# Designing a nanobody against the flagellar protein FliT

A helical surface that mixes charged groups, glutamine amides and small hydrophobic patches poses a chemical problem: a binder must cover the greasy parts without stranding polar groups or pressing like charges together. Here that surface belongs to FliT, a flagellar protein from Gammaproteobacteria, and the binder is a nanobody. All structures and binding outcomes below come from computation, not experiment.

Target sequence: MSKPENHDKSITDQWISWKKILDASQQLVQLAEQKNWSRLERLQQDRDQLIEQFFLAQPHPELISKIQSDIKTICDQDRKIIQMVEKNREQLGAEAQRLKSMKNRIQQYVSTEKS

Starting nanobody: QVQLVESGGGSVQAGGSLRLSCVASGDLSSMNAVGWFRQAPGKEREGVAALDVGDGSTYYADSVKGRFTVSLDNAKNTVYLQMNSLKPEDTALYYCAAMKRRGFTLFYPEDYDYWGQGTQVTVSA

Folding the sequences together gives this model.
């Protein structure tokens, strides 16, 4: 026997929207692992808009405990993404410093060359 | 418009491997994404693995990451799911799907326009 759809439709719609947010957050981690930064930026913007839209209304009381737990998961995932971005910046910075050091060595050799 | 036909399902012992294939009647290179979903008895259909056709990036459910690999062979118009280190909890009907229009995530079934009939995978302990 099915429940009245009108009463269940609101909580079901909120659950579906929330699951989209969770799926996007999991996908963001994997995009960061794949260094697909442009897709990561685009999906992050879309997810944050969906989060904003989701909280324009009060979450149904039956979902609050799940949402609070999932918010912690999302924050942990975002923290991992930040760490991967910073590691990528450090790697790029180290390569830039190596090239700068090579240029300086070459300039030293040229300046010590006798006429 | 596009028909998807899965094959390669079957029975295997835990720890074994299977490779699922999905042949399409239409050009998969024109899709936004292709992917695999599964449904175990009494459970909702869930995303397993998906591939963004535009840049080749992949997305996996946490329960299969590291064990399953999705790939697309444009020349054969075929998407594959290589399943290694299979577990009894992987037992399900596996569906191939394709997304024509850009969706929000790669694992939301309502964004997929074309679906296959499914192929059964059974993993015994």
């Amino acid at each position: 026997m099915s429940k009245p759809e009108n009463h269940d439709k609101s909580i079901t719609d909120q659950w579906i929207s929330w699951k989209k947010i969770l799926d996007a957050s999991q996908q963001l981690v994997q995009l960061a692992e794949q260094k697909n930064w442009s897709r990561l930026e685009r999906l992050q913007q879309d997810r944050d808009q969906l989060i904003e839209q989701f909280f324009l209304a009060q979450p149904h009381p039956e979902l609050i405990s799940k949402i609070q737990s999932d918010i912690k998961t999302i924050c942990d995932q975002d923290r991992k993404i930040i760490q991967m971005v910073e590691k990528n910046r450090e790697q790029l910075g180290a390569e830039a410093q190596r090239l700068k050091s090579m240029k300086n060595r070459i300039q030293q050799y040229v300046s010590t060359e006798k006429s | 418009q596009v028909q998807l036909v899965e094959s390669g399902g079957g029975s295997v012992q835990a720890g074994g491997s299977l490779r699922l294939s999905c042949v399409a009647s239409g050009d998969l290179s024109s899709m936004n994404a292709v992917g695999w979903f599964r449904q175990a008895p009494g459970k909702e259909r869930e995303g397993v693995a998906a591939l963004d056709v535009g840049d080749g990036s992949t997305y996996y459910a946490d329960s299969v990451k590291g064990r399953f690999t999705v790939s697309l062979d444009n020349a054969k118009n075929t998407v594959y799911l290589q399943m290694n280190s299979l577990k009894p909890e992987d037992t399900a009907l596996y569906y191939c799907a394709a997304m024509k229009r850009r969706g929000f995530t790669l694992f939301y079934p309502e964004d997929y326009d074309y679906w296959g009939q499914g192929t059964q995978v059974t993993v015994s302990a």

Residues are numbered sequentially along each chain, without an antibody numbering scheme. Every replacement is made in the nanobody, and each round is compared with the parent, the best design so far.

Round 1. F104->H alters a CDR3 ring that rests against FliT K20, A24, D46, R47 and L50. Predicted affinity decreases. The variant has no reliable pose, but the more polar imidazole probably suits this partly hydrophobic patch less well.

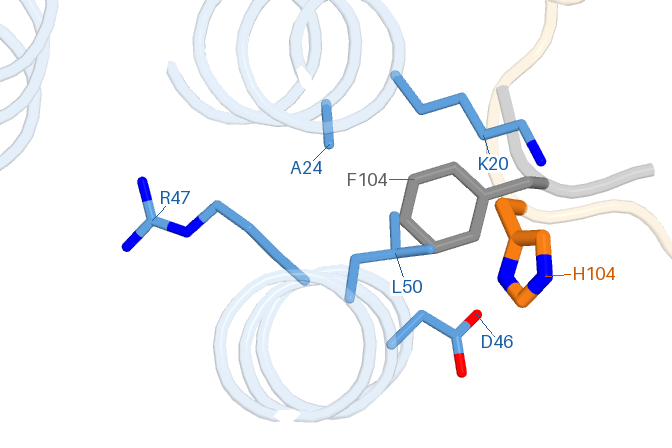
F104->H near target K20, A24, D46, R47 and L50, with the old side chain gray, the new one orange and target residues blue. In every panel, a dashed line is a polar contact in that particular model; the description keeps to bonds found in a majority of the models.

Round 2. R102->K changes a CDR3 cation lying close to two others, target R39 and R42. The variant is a better predicted binder and becomes the parent. K102 makes no persistent contact, so the gain may come from eased repulsion, although the charge remains.

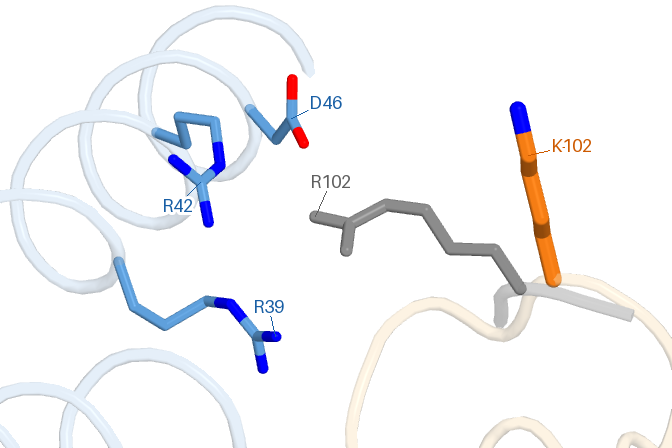
R102->K beside target R39, R42 and D46.

Round 3. T58->L + T105->S alters a CDR2 residue whose backbone hydrogen-bonds to FliT Q34 and a CDR3 residue lying against FliT D23 and A24. Predicted affinity decreases sharply, and no dependable pose emerges. Both threonines lose their β-branching, which might unsettle either loop.

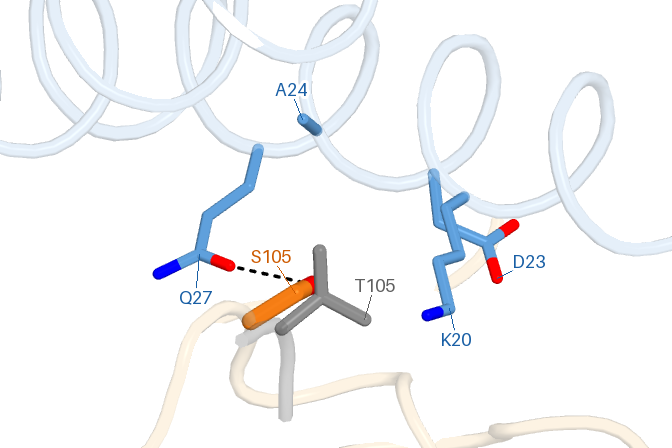
T105->S with target K20, D23, A24 and Q27.

Round 4. F104->S removes the ring from the target patch around A24 and L50. This is a poorer predicted binder, of uncertain placement. Serine, like histidine, presumably supplies too little nonpolar surface.

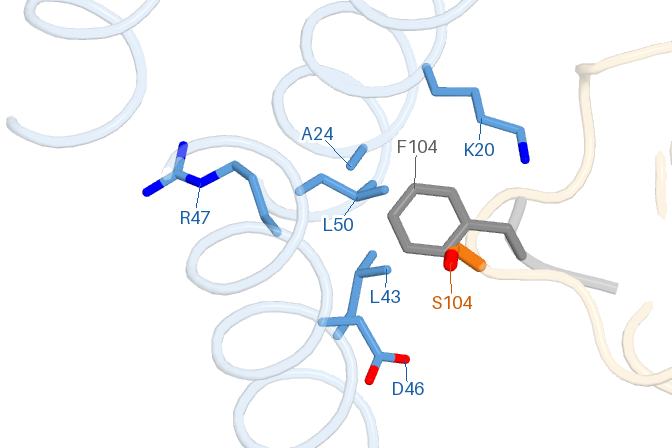
F104->S among target K20, A24, L43, D46, R47 and L50.

Round 5. Y59->P replaces a CDR2 tyrosine that covers FliT Q26, Q27 and Q30 and hydrogen-bonds to the backbone of FliT D23. Predicted affinity decreases greatly. The pose is unresolved, but proline may distort the stretch from binder T58 to Y60, whose backbone bonds to the target.

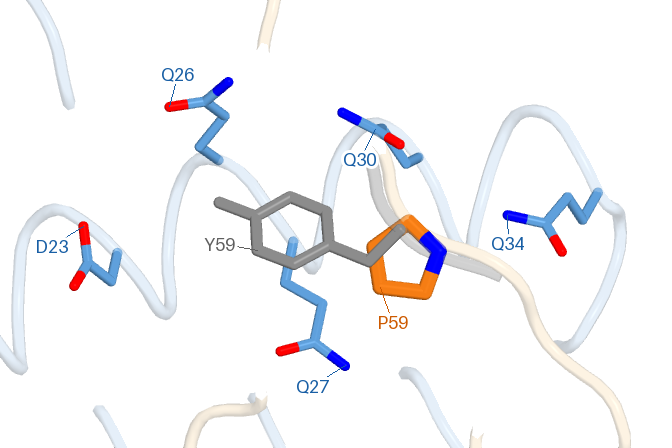
Y59->P laid onto the parent's pose, with target D23, Q26, Q27, Q30 and Q34.

Round 6. L106->I swaps isomers at a CDR3 position whose backbone hydrogen-bonds to target Q27. The result is a much poorer predicted binder with no trustworthy pose. Branching next to the backbone may disturb the local loop shape.

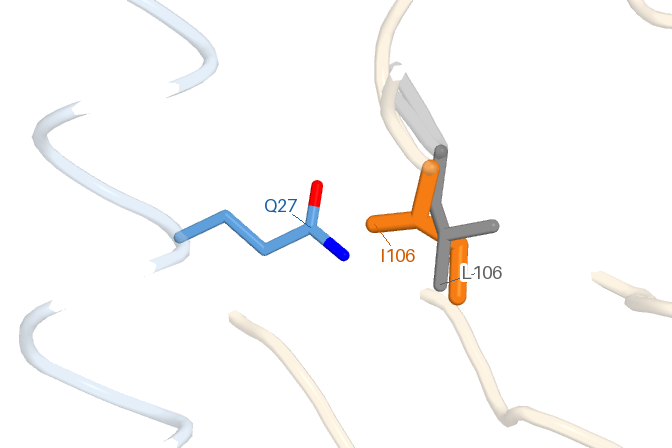
L106->I beside target Q27.

Round 7. F104->Y + T105->Y enlarges adjacent residues that share target A24 and also reach D23 and L50 on that chain. Predicted affinity decreases steeply, leaving the binding mode undefined. Either the added hydroxyl at 104 or the new ring at 105 could be hard to accommodate.

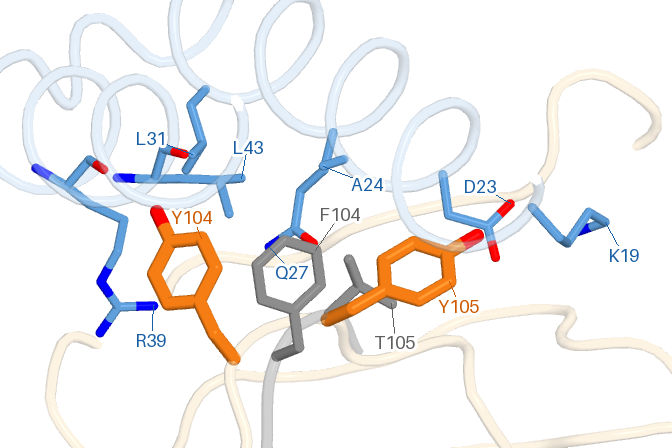
F104->Y + T105->Y laid onto the parent's pose, with target D23, A24, Q27, L31, R39 and L43.

Round 8. N32->G + T105->Y pairs a CDR1 position lacking stable target contacts with the threonine over FliT D23 and A24. The pair makes a far poorer predicted binder that cannot be placed reliably. Tyrosine at 105, shared with round 7, is a suspect, though glycine could also loosen CDR1.

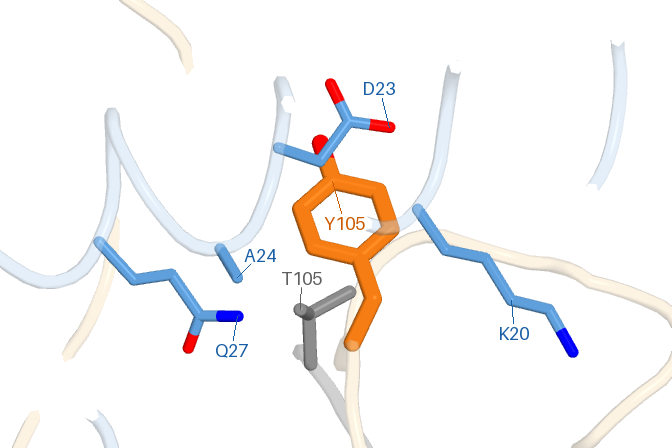
T105->Y with target K20, D23, A24 and Q27.

Round 9. S57->R lengthens a CDR2 residue that only grazes FliT L31, Q34, N36 and R39. Predicted affinity decreases markedly. No firm pose is available, but a bulky cation so near target R39 would plausibly bring crowding and repulsion.

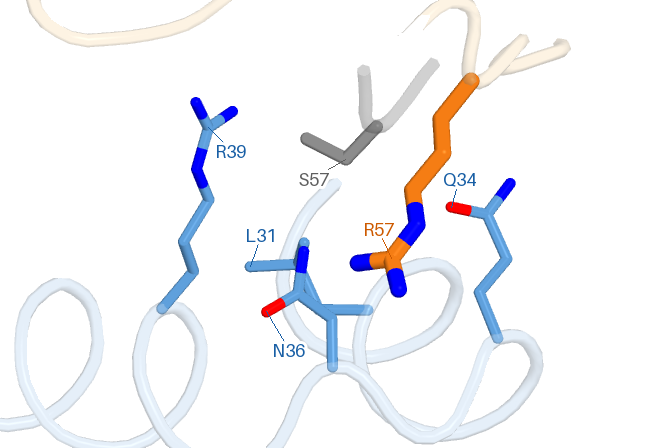
S57->R near target L31, Q34, N36 and R39.

Round 10. D55->F + T105->N changes a CDR2 aspartate hydrogen-bonded to FliT N36, plus the threonine against FliT D23 and A24. This variant is a poorer predicted binder, with an unsettled pose. Phenylalanine cannot keep that side-chain bond, but the two effects are inseparable here.

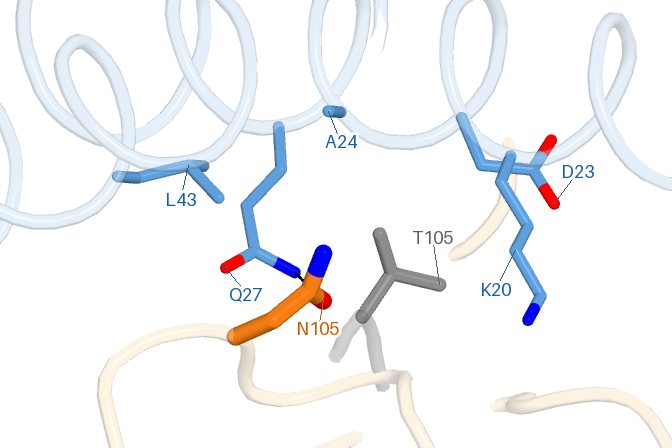
T105->N with target K20, D23, A24, Q27 and L43.

Round 11. F104->G + T105->L alters both residues that meet target A24, including the ring reaching target L50. Predicted affinity decreases substantially, and no convincing complex results. Losing the ring probably contributes, given rounds 1 and 4.

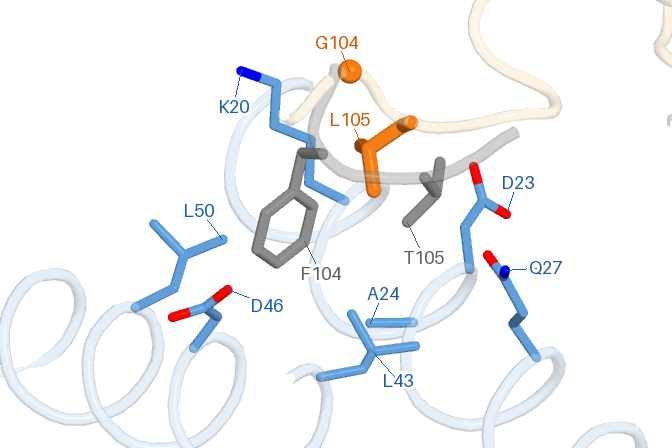
F104->G + T105->L laid onto the parent's pose, with target K20, D23, A24, L43, D46 and L50.

Round 12. Y108->T shrinks a CDR3 residue lying against FliT I16 and K20. Predicted affinity increases, and the replacement is carried forward. T108 merely brushes target K20, so the contacts do not explain the gain; a smaller side chain may let the loop settle better.

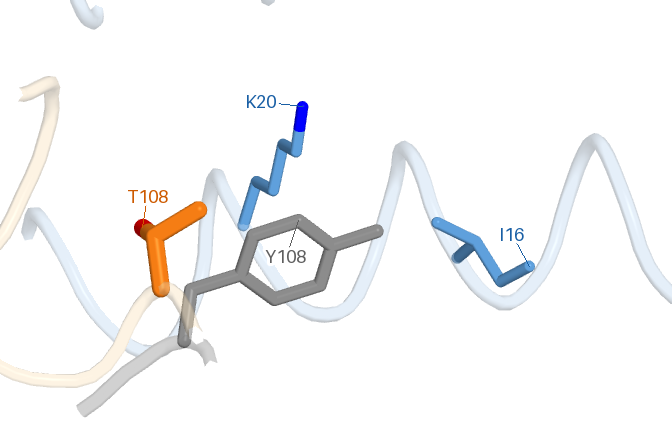
Y108->T beside target I16 and K20.

Round 13. S57->V + Y59->I makes two CDR2 positions aliphatic. The serine skims FliT L31, Q34 and N36, while the tyrosine covers FliT Q26, Q27 and Q30 and bonds to the target backbone at D23. The variant, a better predicted binder, is the new parent. V57 adds a light touch on target R39, and I59 keeps the packing on target Q27 and Q30. Elsewhere, binder E44 bonds to target W15 and binder T105 meets target Q27, while binder D55 and F104 release target N36 and A24, respectively. Compact nonpolar groups may fit the glutamines' methylenes well, but neither replacement can be credited alone.

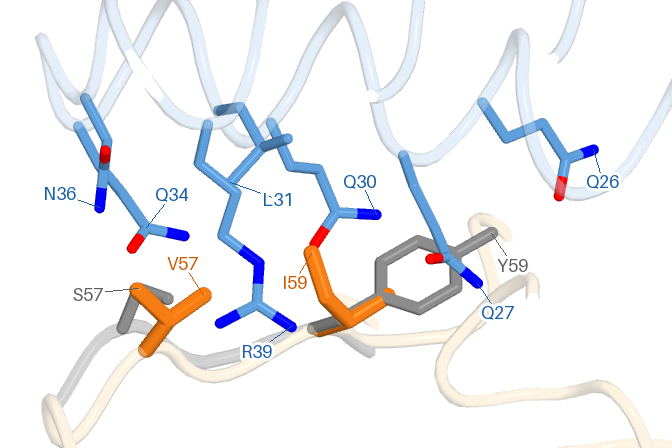
S57->V + Y59->I with target Q26, Q27, Q30, L31, Q34, N36 and R39.

Round 14. D52->V + L106->R changes a CDR2 aspartate salt-bridged to FliT R39 and the leucine whose backbone bonds to FliT Q27. Predicted affinity decreases sharply, with no credible pose. Removing an anion while adding a long cation probably suits this arginine-bearing surface badly.

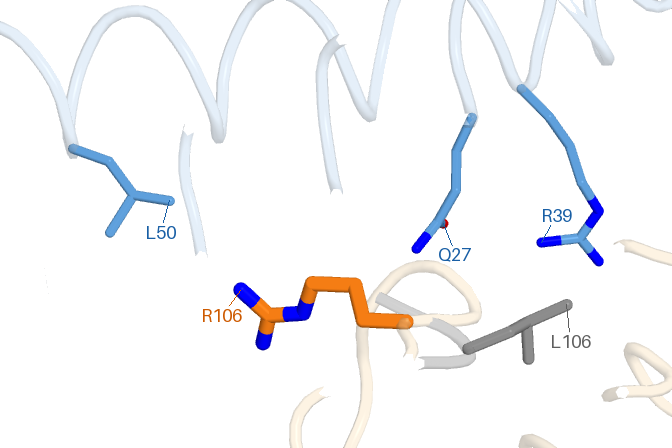
L106->R with target Q27, R39 and L50.

Round 15. L106->A + T108->V alters that same leucine at target Q27 and the threonine, which now rests on target K20. Predicted affinity increases, and both replacements are kept. A106 packs against FliT Q27 and bonds through its backbone to FliT D23, while V108 covers FliT K19, K20 and D23. Binder F104 leaves target K20 for A24 and L43, and its backbone bonds to target Q27. The binder's E44 bond to target W15 disappears, as does an approach of binder K102 to target R42. Together, the replacements seem to reseat CDR3 more favorably.

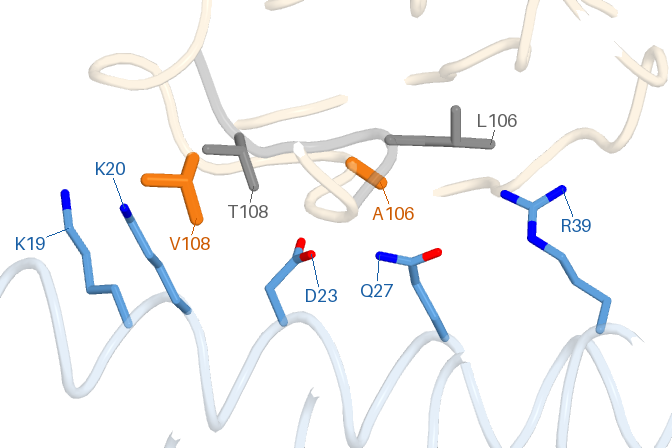
L106->A + T108->V with target K19, K20, D23, Q27 and R39.

Round 16. D52->N neutralizes the aspartate that packs against and salt-bridges FliT R39. Predicted affinity is essentially unchanged, and the parent is retained. N52 makes only glancing contact with that arginine. The salt bridge therefore seems dispensable, perhaps because binder D55 offers another carboxylate nearby.

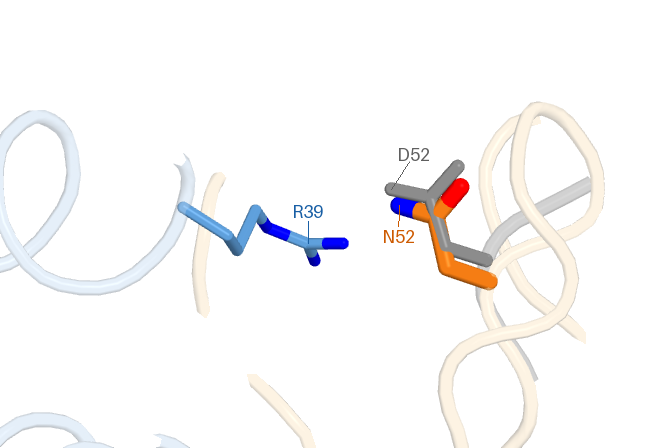
D52->N beside target R39.

Round 17. A106->Y puts a ring on the residue that touches FliT Q27 and bonds by its backbone to FliT D23. The variant is a much poorer predicted binder. Yet Y106 keeps both interactions and hydrogen-bonds to target R39, while binder T105 gains packing on target D23 and A24. The contacts do not account for the loss; strain from the added bulk is one possibility.

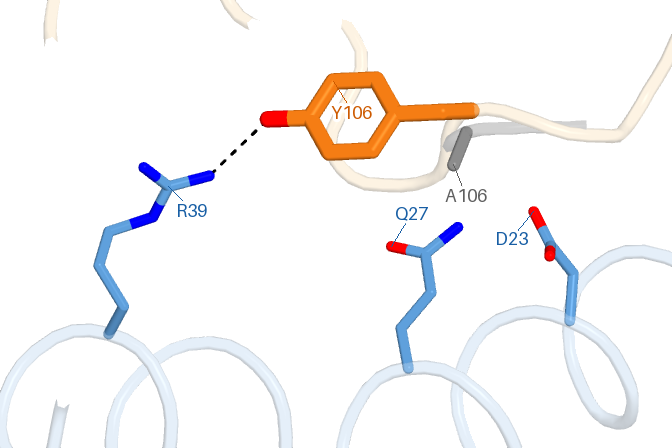
A106->Y with target D23, Q27 and R39.

Round 18. F104->T + A106->N changes the ring on FliT A24, L43 and D46 and the alanine at FliT D23, both of which also touch FliT Q27. Predicted affinity decreases greatly, and the pose becomes uncertain. Lost nonpolar packing at 104 is a likely contributor, though asparagine may add its own cost.

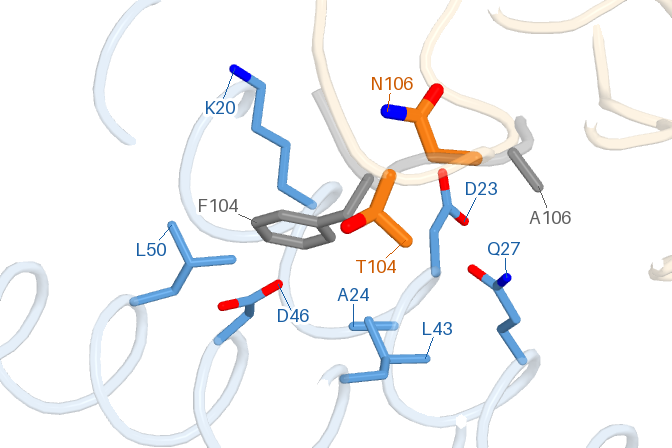
F104->T + A106->N with target K20, D23, A24, Q27, L43, D46 and L50.

The best design is that of round 15, carrying S57->V + Y59->I + R102->K + L106->A + Y108->V relative to the start. It is a far better predicted binder than the starting nanobody, with a confidently modelled interface.

Final nanobody: QVQLVESGGGSVQAGGSLRLSCVASGDLSSMNAVGWFRQAPGKEREGVAALDVGDGVTIYADSVKGRFTVSLDNAKNTVYLQMNSLKPEDTALYYCAAMKRKGFTAFVPEDYDYWGQGTQVTVSA

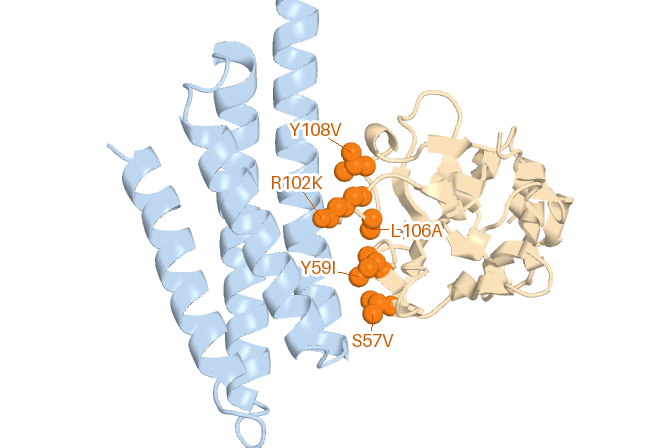
The final complex, with the target pale blue, the binder pale orange and side chains that differ from the start as orange spheres.

The predictions favor a binder that combines compact nonpolar side chains with backbone hydrogen bonds. In CDR3, they favor phenylalanine at 104 over target A24, L43 and D46, alanine at 106 against target Q27, and valine at 108 along target K19 and K20. Threonine is the safest choice at 105, though it was never replaced alone. In CDR2, valine at 57 and isoleucine at 59 are favored as a pair.

The backbone at binder positions 58, 60 and 104 bonds to target Q34, Q30 and Q27, respectively, and at 106 and 107 to target D23. Complementary charges complete the modelled interface: binder D52 and D55 with target R39, binder K65 with target E33, and binder E110 and D111 with target K19 and K20, although asparagine serves about as well at 52. The predictions argue against arginine at 57 or 102, proline at 59, small or polar residues at 104, isoleucine or tyrosine at 106, and a return to tyrosine at 108.